Designing a minibinder against a DUF2690 domain-containing protein

The starting design was a 68-residue helical minibinder set against the strands of a DUF2690 domain-containing protein from Actinomycetes. Nothing was measured in the lab: every structure was predicted, and every effect was judged from a computed score.

Target sequence: MVSLRRTAFRLFLITTTVLGSAAFTAGPANAGGCYGSSCNGRNPQGLCSADARTAKSVTTPYGVLVELRYSPSCRAAWGRILNAYTNDVVVVDSTDGRSYTATVRFGKDAFTLMVNDIDPLQAHACGGATSPDFRCTDWY

Starting binder sequence: MSLTEVFTPEEIKAIARILFNYSDKQQKFAIEFLKEQKKKKGRPLSEKEIQELKKEMDKEMKKRGLNQ

The two are predicted to dock like this:
Amino acid sequence: MVSLRRTAFRLFLITTTVLGSAAFTAGPANAGGCYGSSCNGRNPQGLCSADARTAKSVTTPYGVLVELRYSPSCRAAWGRILNAYTNDVVVVDSTDGRSYTATVRFGKDAFTLMVNDIDPLQAHACGGATSPDFRCTDWY
Amino acid sequence: MSLTEVFTPEEIKAIARILFNYSDKQQKFAIEFLKEQKKKKGRPLSEKEIQELKKEMDKEMKKRGLNQ
Repeated sequence: MVSLRRTAFRLFLITTTVLGSAAFTAGPANAGGCYGSSCNGRNPQGLCSADARTAKSVTTPYGVLVELRYSPSCRAAWGRILNAYTNDVVVVDSTDGRSYTATVRFGKDAFTLMVNDIDPLQAHACGGATSPDFRCTDWY
Repeated sequence: MSLTEVFTPEEIKAIARILFNYSDKQQKFAIEFLKEQKKKKGRPLSEKEIQELKKEMDKEMKKRGLNQ
């Protein structure tokens, strides 16, 4: 019966004193990322993109693909635009009134920052150029 | 109301160019400011008007401590 004096027990306390407060080691919404409102205005790449899927999409008349991306683990959404042209825009809107935009500067793609998409909040993505080459997805 | 419910695609393109260099808090302020300006005018804002309103928005954000 060797307890090993649990140097691990002191390491456990040290881990706790690495400000084991929720603000330092494991905040409520950041156990591997953000969640809901803590995702607002954050970059989805590397944070929520691993389990992301396209929840809604639409293609503009000139063939620009507009997507509402959604991460189930983050409960957050963002806009992505593909096969687009320089200076095309993508927008994510939330029913809480929050919006983010991105503009295609290089290449053919852009994506926005995230919005909270926990029910009853909904989001949609819009994008393209000026009229008539601008479309919105359904709300998700 | 969301951005796309209030603004035309033409306005959104011009607004996005302004928002590119703003922080998240500045973008939120700017969007609400532009919504109010459009409401006051009762018509779509031109690209030129949006660029001029940027100057006023920058002043107001500085007053509120929202400047970069």

The binder's N-terminal loop lay along the target's sheet, where Leu3 hydrogen-bonded through the backbone to target Asp93 and Ser99, and Thr4 bonded to Asp93 and His124. Helix 1 crossed target Phe134, Val89 and Thr101 and reached Arg105. Helix 2 rested on target Ser99 and Tyr100, with the binder's Lys28 near the like-charged target Arg98.

A script chose the edits, and each step was made on, and compared with, the best design so far, the incumbent. All edits are to the binder; Gly41 and every residue numbered above 68 belong to the target.

Step 1. Ser2Phe + Phe20Gln had a positive predicted effect, and the variant became the incumbent. In the N-terminal loop, Ser2 had touched only target Asp93, whereas the phenylalanine also reached Gly97 and Trp139. On helix 1, Gln20 stayed against target Arg105 and added a hydrogen bond. An aromatic ring beside a tryptophan and an amide beside an arginine are both plausible gains.

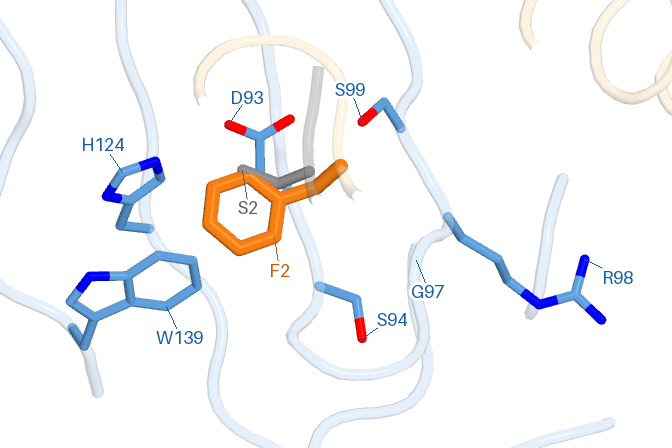
Ser2Phe near target Asp93, Gly97 and Trp139, with the old side chain gray, the new one orange and the target's residues blue. These views use one predicted model apiece and draw its polar contacts as dashes; the discussion ignores those that don't recur across predictions.

Step 2. Lys13Ile + Asn21Glu + Lys28Asp gave what is expected to be a much stronger binder, and all three edits were kept. On helix 1, Lys13 had leaned on target Asn87; isoleucine settled against Val89, Thr130 and Phe134, a largely nonpolar patch. Positions 21 and 28, previously without lasting contacts, now answered the target's arginines. Glu21, between the helices, formed a salt bridge with Arg105, and Asp28 formed one with Arg98 while hydrogen-bonding to Tyr100. The gain belongs to the three together.

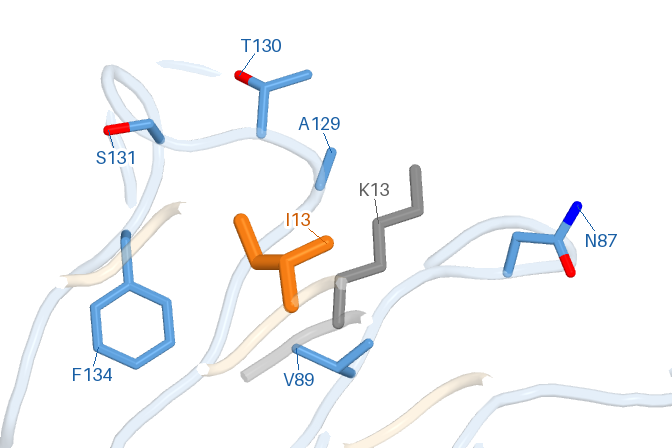
Lys13Ile beside target Asn87, Val89, Thr130 and Phe134.

Step 3. Ile13Val + Lys35Arg was far inferior by the score and was dropped. Valine, one carbon shorter, kept target Val89 and picked up Ala129 but no longer reached Thr130 or Phe134. Position 35 on helix 2 gave up only a grazing contact with Gly97, so an underfilled patch at 13 seems the likelier cause.

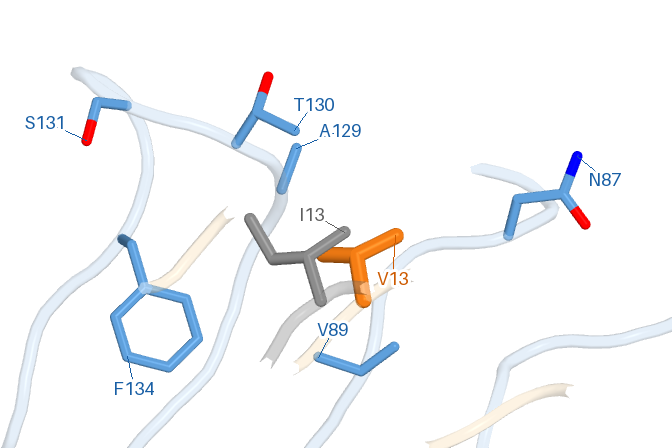
Ile13Val among target Val89, Ala129, Thr130 and Phe134.

Step 4. For Phe2Tyr + Ile12Leu + Glu21Arg, the predicted effect was strongly negative. The variant could not be placed reliably on the target, so only the old contacts offer clues. Arginine at 21 would replace a salt bridge to target Arg105 with repulsion, though a hydroxyl near Trp139 or a reshaped side chain on Phe134 may also have mattered.

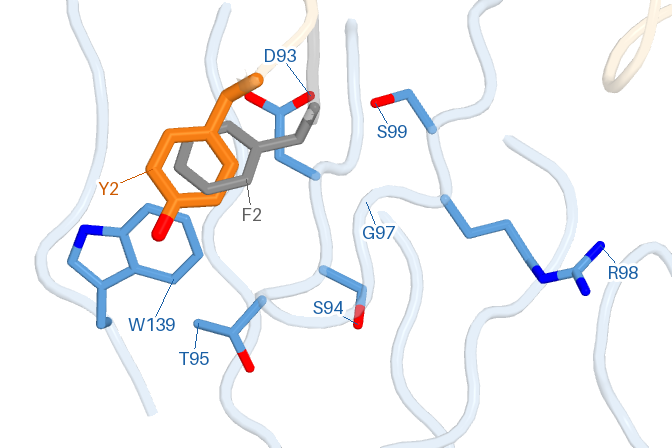
Phe2Tyr near target Asp93, Thr95, Gly97 and Trp139.

Step 5. Thr4Lys + Leu19Asn is expected to be a much weaker binder. Again no trustworthy complex emerged. Thr4 had hydrogen-bonded to target Asp93 and His124 and rested on Cys126 and Phe134, a snug arrangement that a long lysine probably cannot reproduce. Leu19 had only brushed Thr101, although asparagine there could have unsettled helix 1.

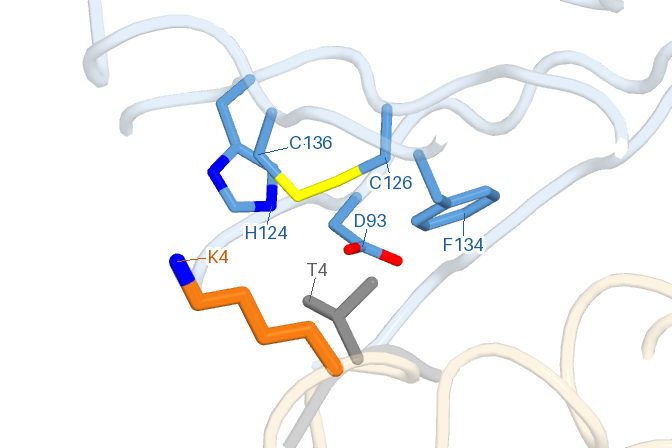
Thr4Lys beside target Asp93, His124, Cys126 and Phe134.

Step 6. Asp24Gly + Glu36Lys was superior by the score and took over as the incumbent. Early in helix 2, Asp24 had pressed against target Gly41 and Tyr100. Glycine only skimmed those residues and Leu113, while the binder's Asp28 gained packing on Tyr100. Removing the side chain may have let the helix seat better. Position 36 had no lasting target contact before or after, but its charge reversal could have contributed.

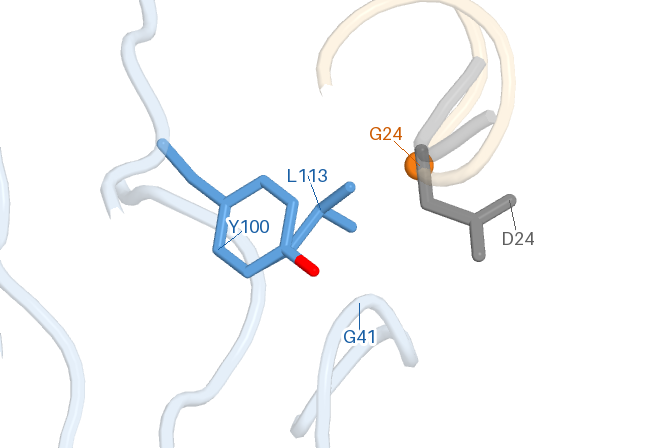
Asp24Gly facing target Gly41, Tyr100 and Leu113.

Step 7. Ile12Ser + Glu21Asp made little predicted difference, and the incumbent stayed. Serine still touched target Phe134, and the shorter acid still paired with Arg105. Neither a large hydrophobic residue at 12 nor the full length of glutamate at 21 appeared necessary.

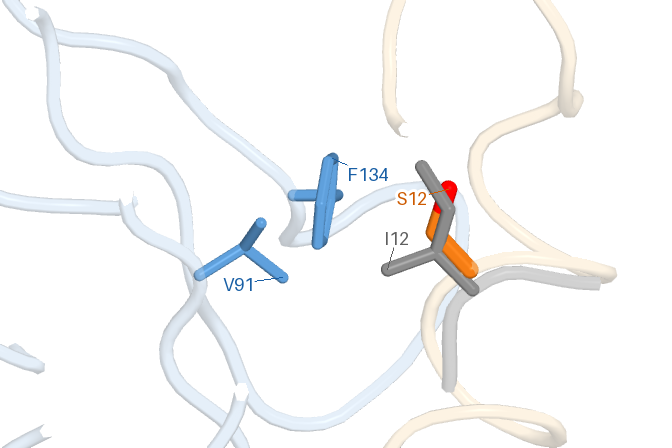
Ile12Ser near target Val91 and Phe134.

Step 8. Gln20Lys + Asp28Ala came out about level by the score and was not adopted. Gln20 by now only grazed target Thr103 and Arg105, and lysine lay against Thr103. Alanine gave up the salt bridge to Arg98 and all contact with Tyr100. Those interactions were apparently dispensable, unless the lysine compensated.

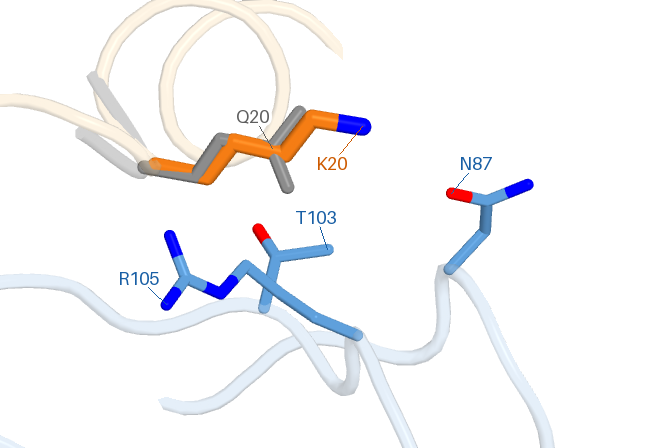
Gln20Lys near target Asn87, Thr103 and Arg105.

Step 9. The predicted effect of Glu10Lys + Gln20Met + Gln27Asn was strongly negative. Position 10 still just brushed target Ser131, and Met20 lay on Thr103 and Arg105, while the binder's Glu21 lost its salt bridge. On helix 2, the shorter Asn27 stayed on target Tyr100 but moved its hydrogen bond from the backbone of Thr101 to that of Ser99. Glutamine's reach may matter here, though it was not tested alone.

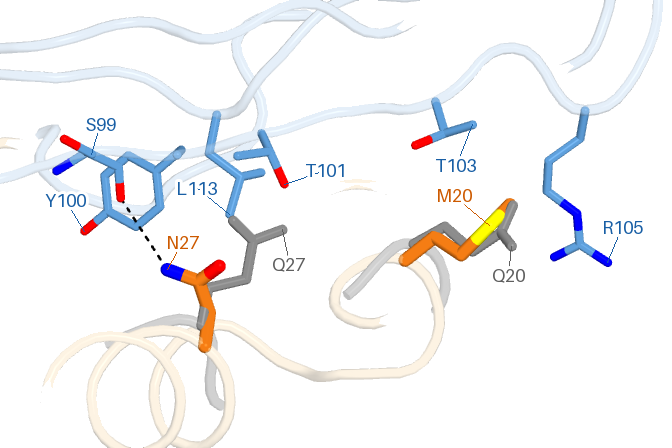
Gln27Asn and Gln20Met along target Ser99, Tyr100, Thr101, Thr103 and Arg105.

Step 10. Met1Glu + Arg17Lys + Leu19Met ranked far inferior by the score. Its placement on the target was uncertain. Met1 and Leu19 had been marginal contacts, whereas Arg17 on helix 1 had lain against target Asn87 and hydrogen-bonded to its backbone. Lysine keeps the charge but lacks the broad guanidinium group, which is one possible explanation.

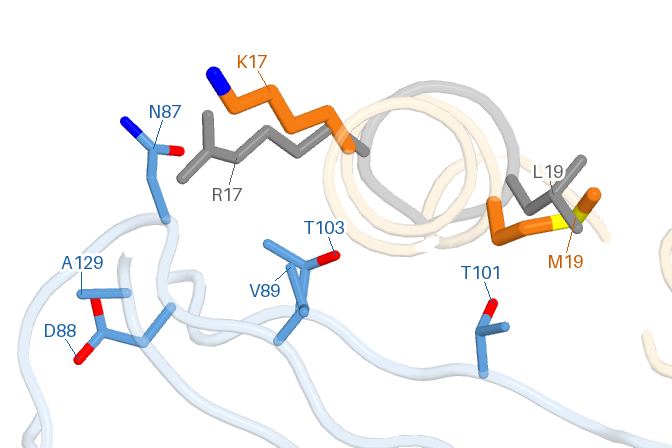
Arg17Lys and Leu19Met, laid onto the earlier design's pose, near target Asn87, Thr101 and Thr103.

Step 11. With Leu3Phe + Ala16Arg, a much weaker binder is expected. The prediction gave no dependable binding arrangement. Leu3 had sat on target Val91, and Ala16 had nestled against Val89 and Thr101, with a backbone hydrogen bond to Thr103. Both lay close to the sheet, where larger side chains may have found no room.

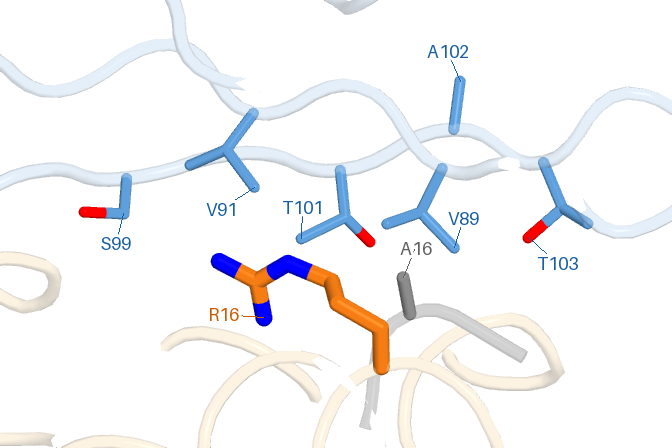
Ala16Arg over target Val89, Thr101 and Thr103.

Step 12. Phe2Val + Ala16Met also had a strongly negative predicted effect. It too lacked a credible docked structure. Valine could hardly span target Asp93, Thr95, Gly97 and Trp139 as the ring had. A second long side chain at 16 faring badly suggested crowding, although neither was tested alone.

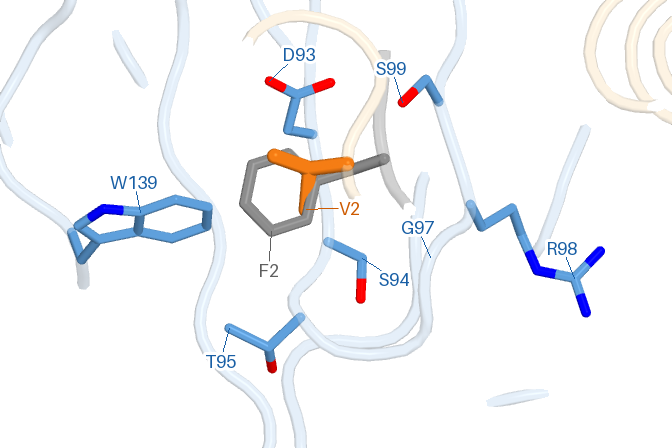
Phe2Val near target Asp93, Thr95, Gly97 and Trp139.

Step 13. Leu3Phe + Gln27Leu + Asp28Asn was markedly inferior by the score. Phe3 spread over target Val91, Ser99 and Thr101, but the backbone hydrogen bonds to Asp93 and Ser99 disappeared. Leu27 stayed on Tyr100 but had no amide to bond to Thr101, and Asn28 lost the salt bridge to Arg98. Since alanine at 28 had been tolerated, the lost hydrogen bonds at 3 and 27 are the better suspects.

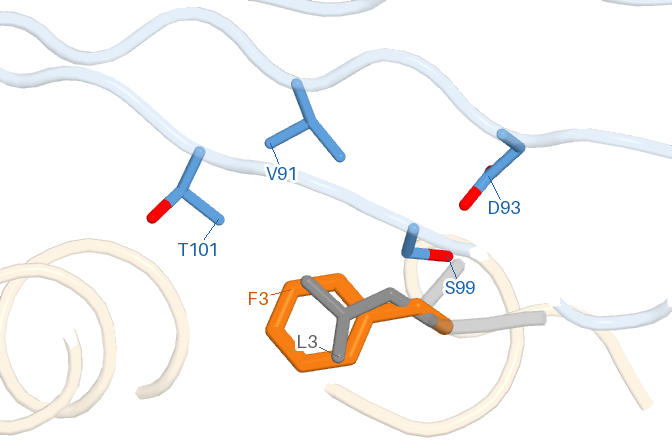
Leu3Phe against target Val91, Asp93, Ser99 and Thr101.

Step 14. Pro9Val + Ile12Val + Gln20Asn is expected to bind about as well as the incumbent, which was retained. On helix 1, Val9 kept target Ser131 and Phe134, and Val12 kept Phe134. Asn20 gained a hydrogen bond to the backbone of Thr103, with no net benefit.

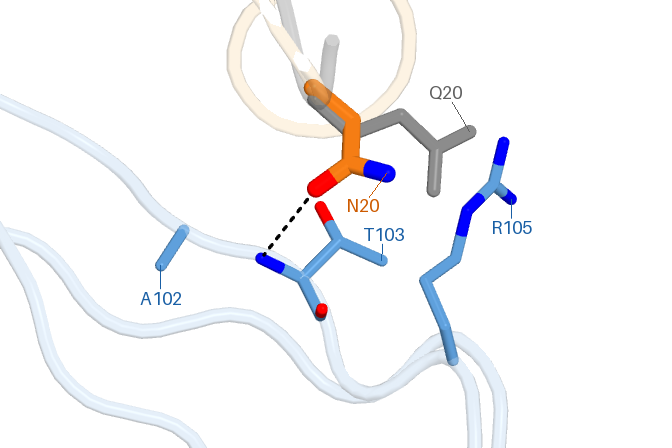
Gln20Asn beside target Ala102, Thr103 and Arg105.

Step 15. Gln20Lys + Gly24Ile had a large negative predicted effect. Isoleucine pressed on target Gly41 and Leu113, while further along helix 2, Gln27 lost its hold on Tyr100 and Thr101, and Asp28 its salt bridge. Bulk at 24 probably displaced the helix. Lys20 had been tolerated in step 8, but here it sat near target Arg105 and may have added repulsion.

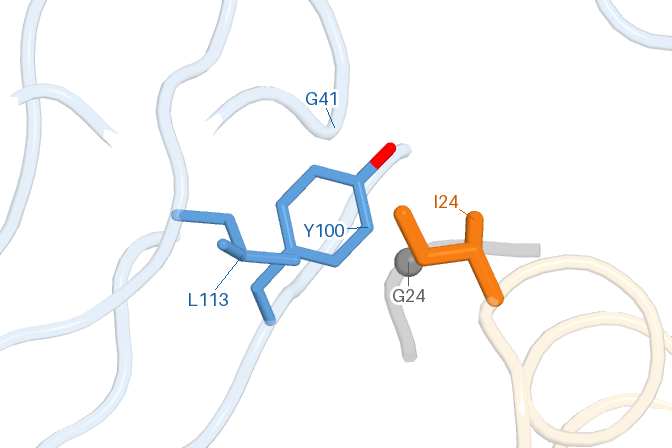
Gly24Ile facing target Gly41, Tyr100 and Leu113.

Step 16. Gln20Ile + Ile31Thr left the score essentially unchanged and was not carried forward. Ile20 lay more fully on target Thr103 and Arg105, while Thr31 on helix 2 let go of Ser99. Either both contacts were minor or the changes offset each other.

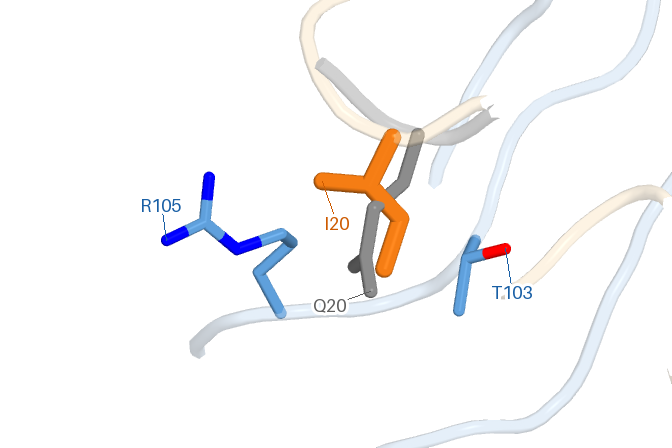
Gln20Ile against target Thr103 and Arg105.

Step 17. Phe2Tyr + Arg17Val + Ser23Val is expected to be a far weaker binder. Tyr2 kept most of the ring's contacts, missing only target Thr95, and Val23 lost just a light touch on Leu113. Val17 gave up Asn87 entirely, and the binder's Ile12 and Ile13 both came off target Phe134. Losing the arginine may have loosened helix 1, though the tyrosine cannot be cleared.

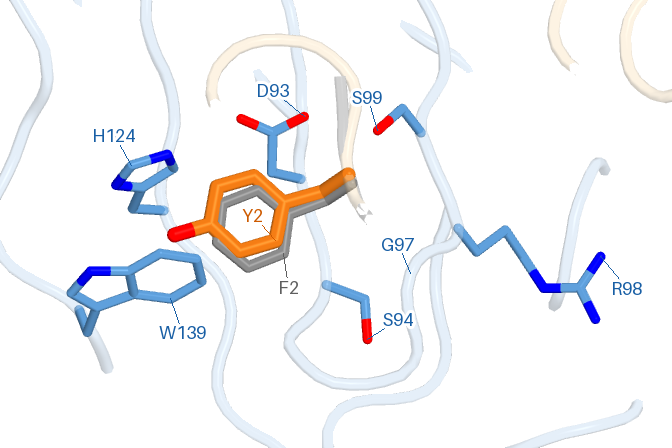
Phe2Tyr beside target Asp93, Gly97 and Trp139.

Step 18. Pro9Ala + Gln20Phe was neutral in its predicted effect, so the incumbent stood. Alanine kept target Ser131 and Phe134. Phe20 returned to Arg105, and the binder's Glu21 lost its salt bridge at no evident cost. This tolerance of the original phenylalanine hints that the gain in step 1 came mainly from position 2.

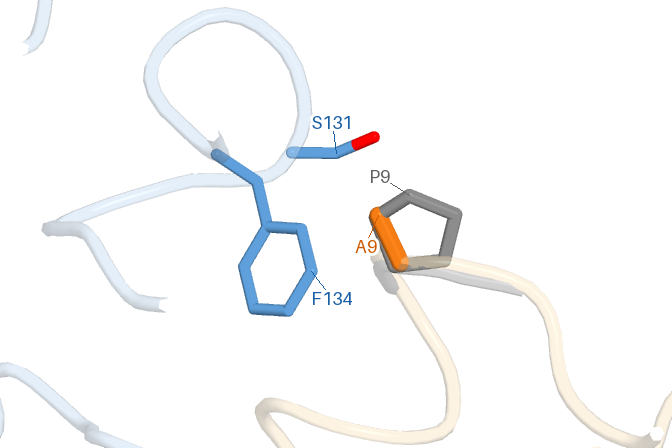
Pro9Ala beside target Ser131 and Phe134.

Step 19. Phe2Met + Leu19Phe + Gln27Arg proved far inferior by the score. Met2 still reached target Trp139, and position 19 remained marginal, but Arg27 lost the bond to Thr101 and only skimmed Tyr100 and Leu113. The binder's Leu3 also left target Val91, and Thr4 lost its bond to His124. Both the loop and helix 2 seem to have loosened.

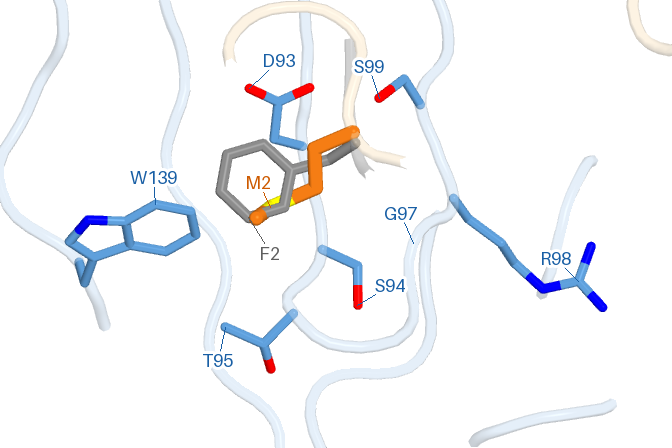
Phe2Met near target Asp93, Ser94, Gly97 and Trp139.

The best design overall was the incumbent from step 6, carrying Ser2Phe + Lys13Ile + Phe20Gln + Asn21Glu + Asp24Gly + Lys28Asp + Glu36Lys. Its interface was confidently modelled, and it is expected to be a much stronger binder than the start.

Final binder sequence: MFLTEVFTPEEIIAIARILQEYSGKQQDFAIEFLKKQKKKKGRPLSEKEIQELKKEMDKEMKKRGLNQ

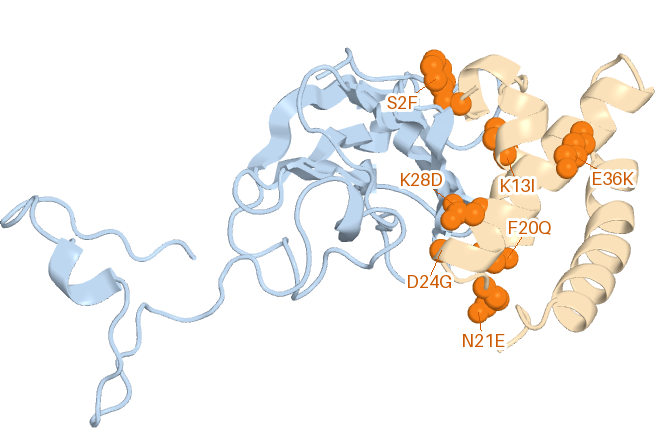
The whole final complex, with the target pale blue, the binder pale orange and the side chains that differ from the start as orange spheres.

Because edits came in groups, each positional preference is an inference. The predictions favor a binder loop held close to the target's sheet, with phenylalanine at 2 against Trp139, leucine at 3 on Val91, and threonine at 4 bonding to Asp93 and His124. On the helices they favor isoleucine at 13 for the Val89 and Phe134 patch, a small residue at 16, arginine at 17 for Asn87, glycine at 24, and glutamine at 27 to reach the backbone of Thr101.

Acids at 21 and 28 suit target Arg105 and Arg98, although each salt bridge was lost in some variant without a predicted penalty. Binder positions 9, 12 and 20 accepted several kinds of side chain. The predictions argue against bulk at 3, 16 or 24, a shorter side chain at 13, a positive charge at 21, and edits that give up the hydrogen bonds at 4, 17 and 27.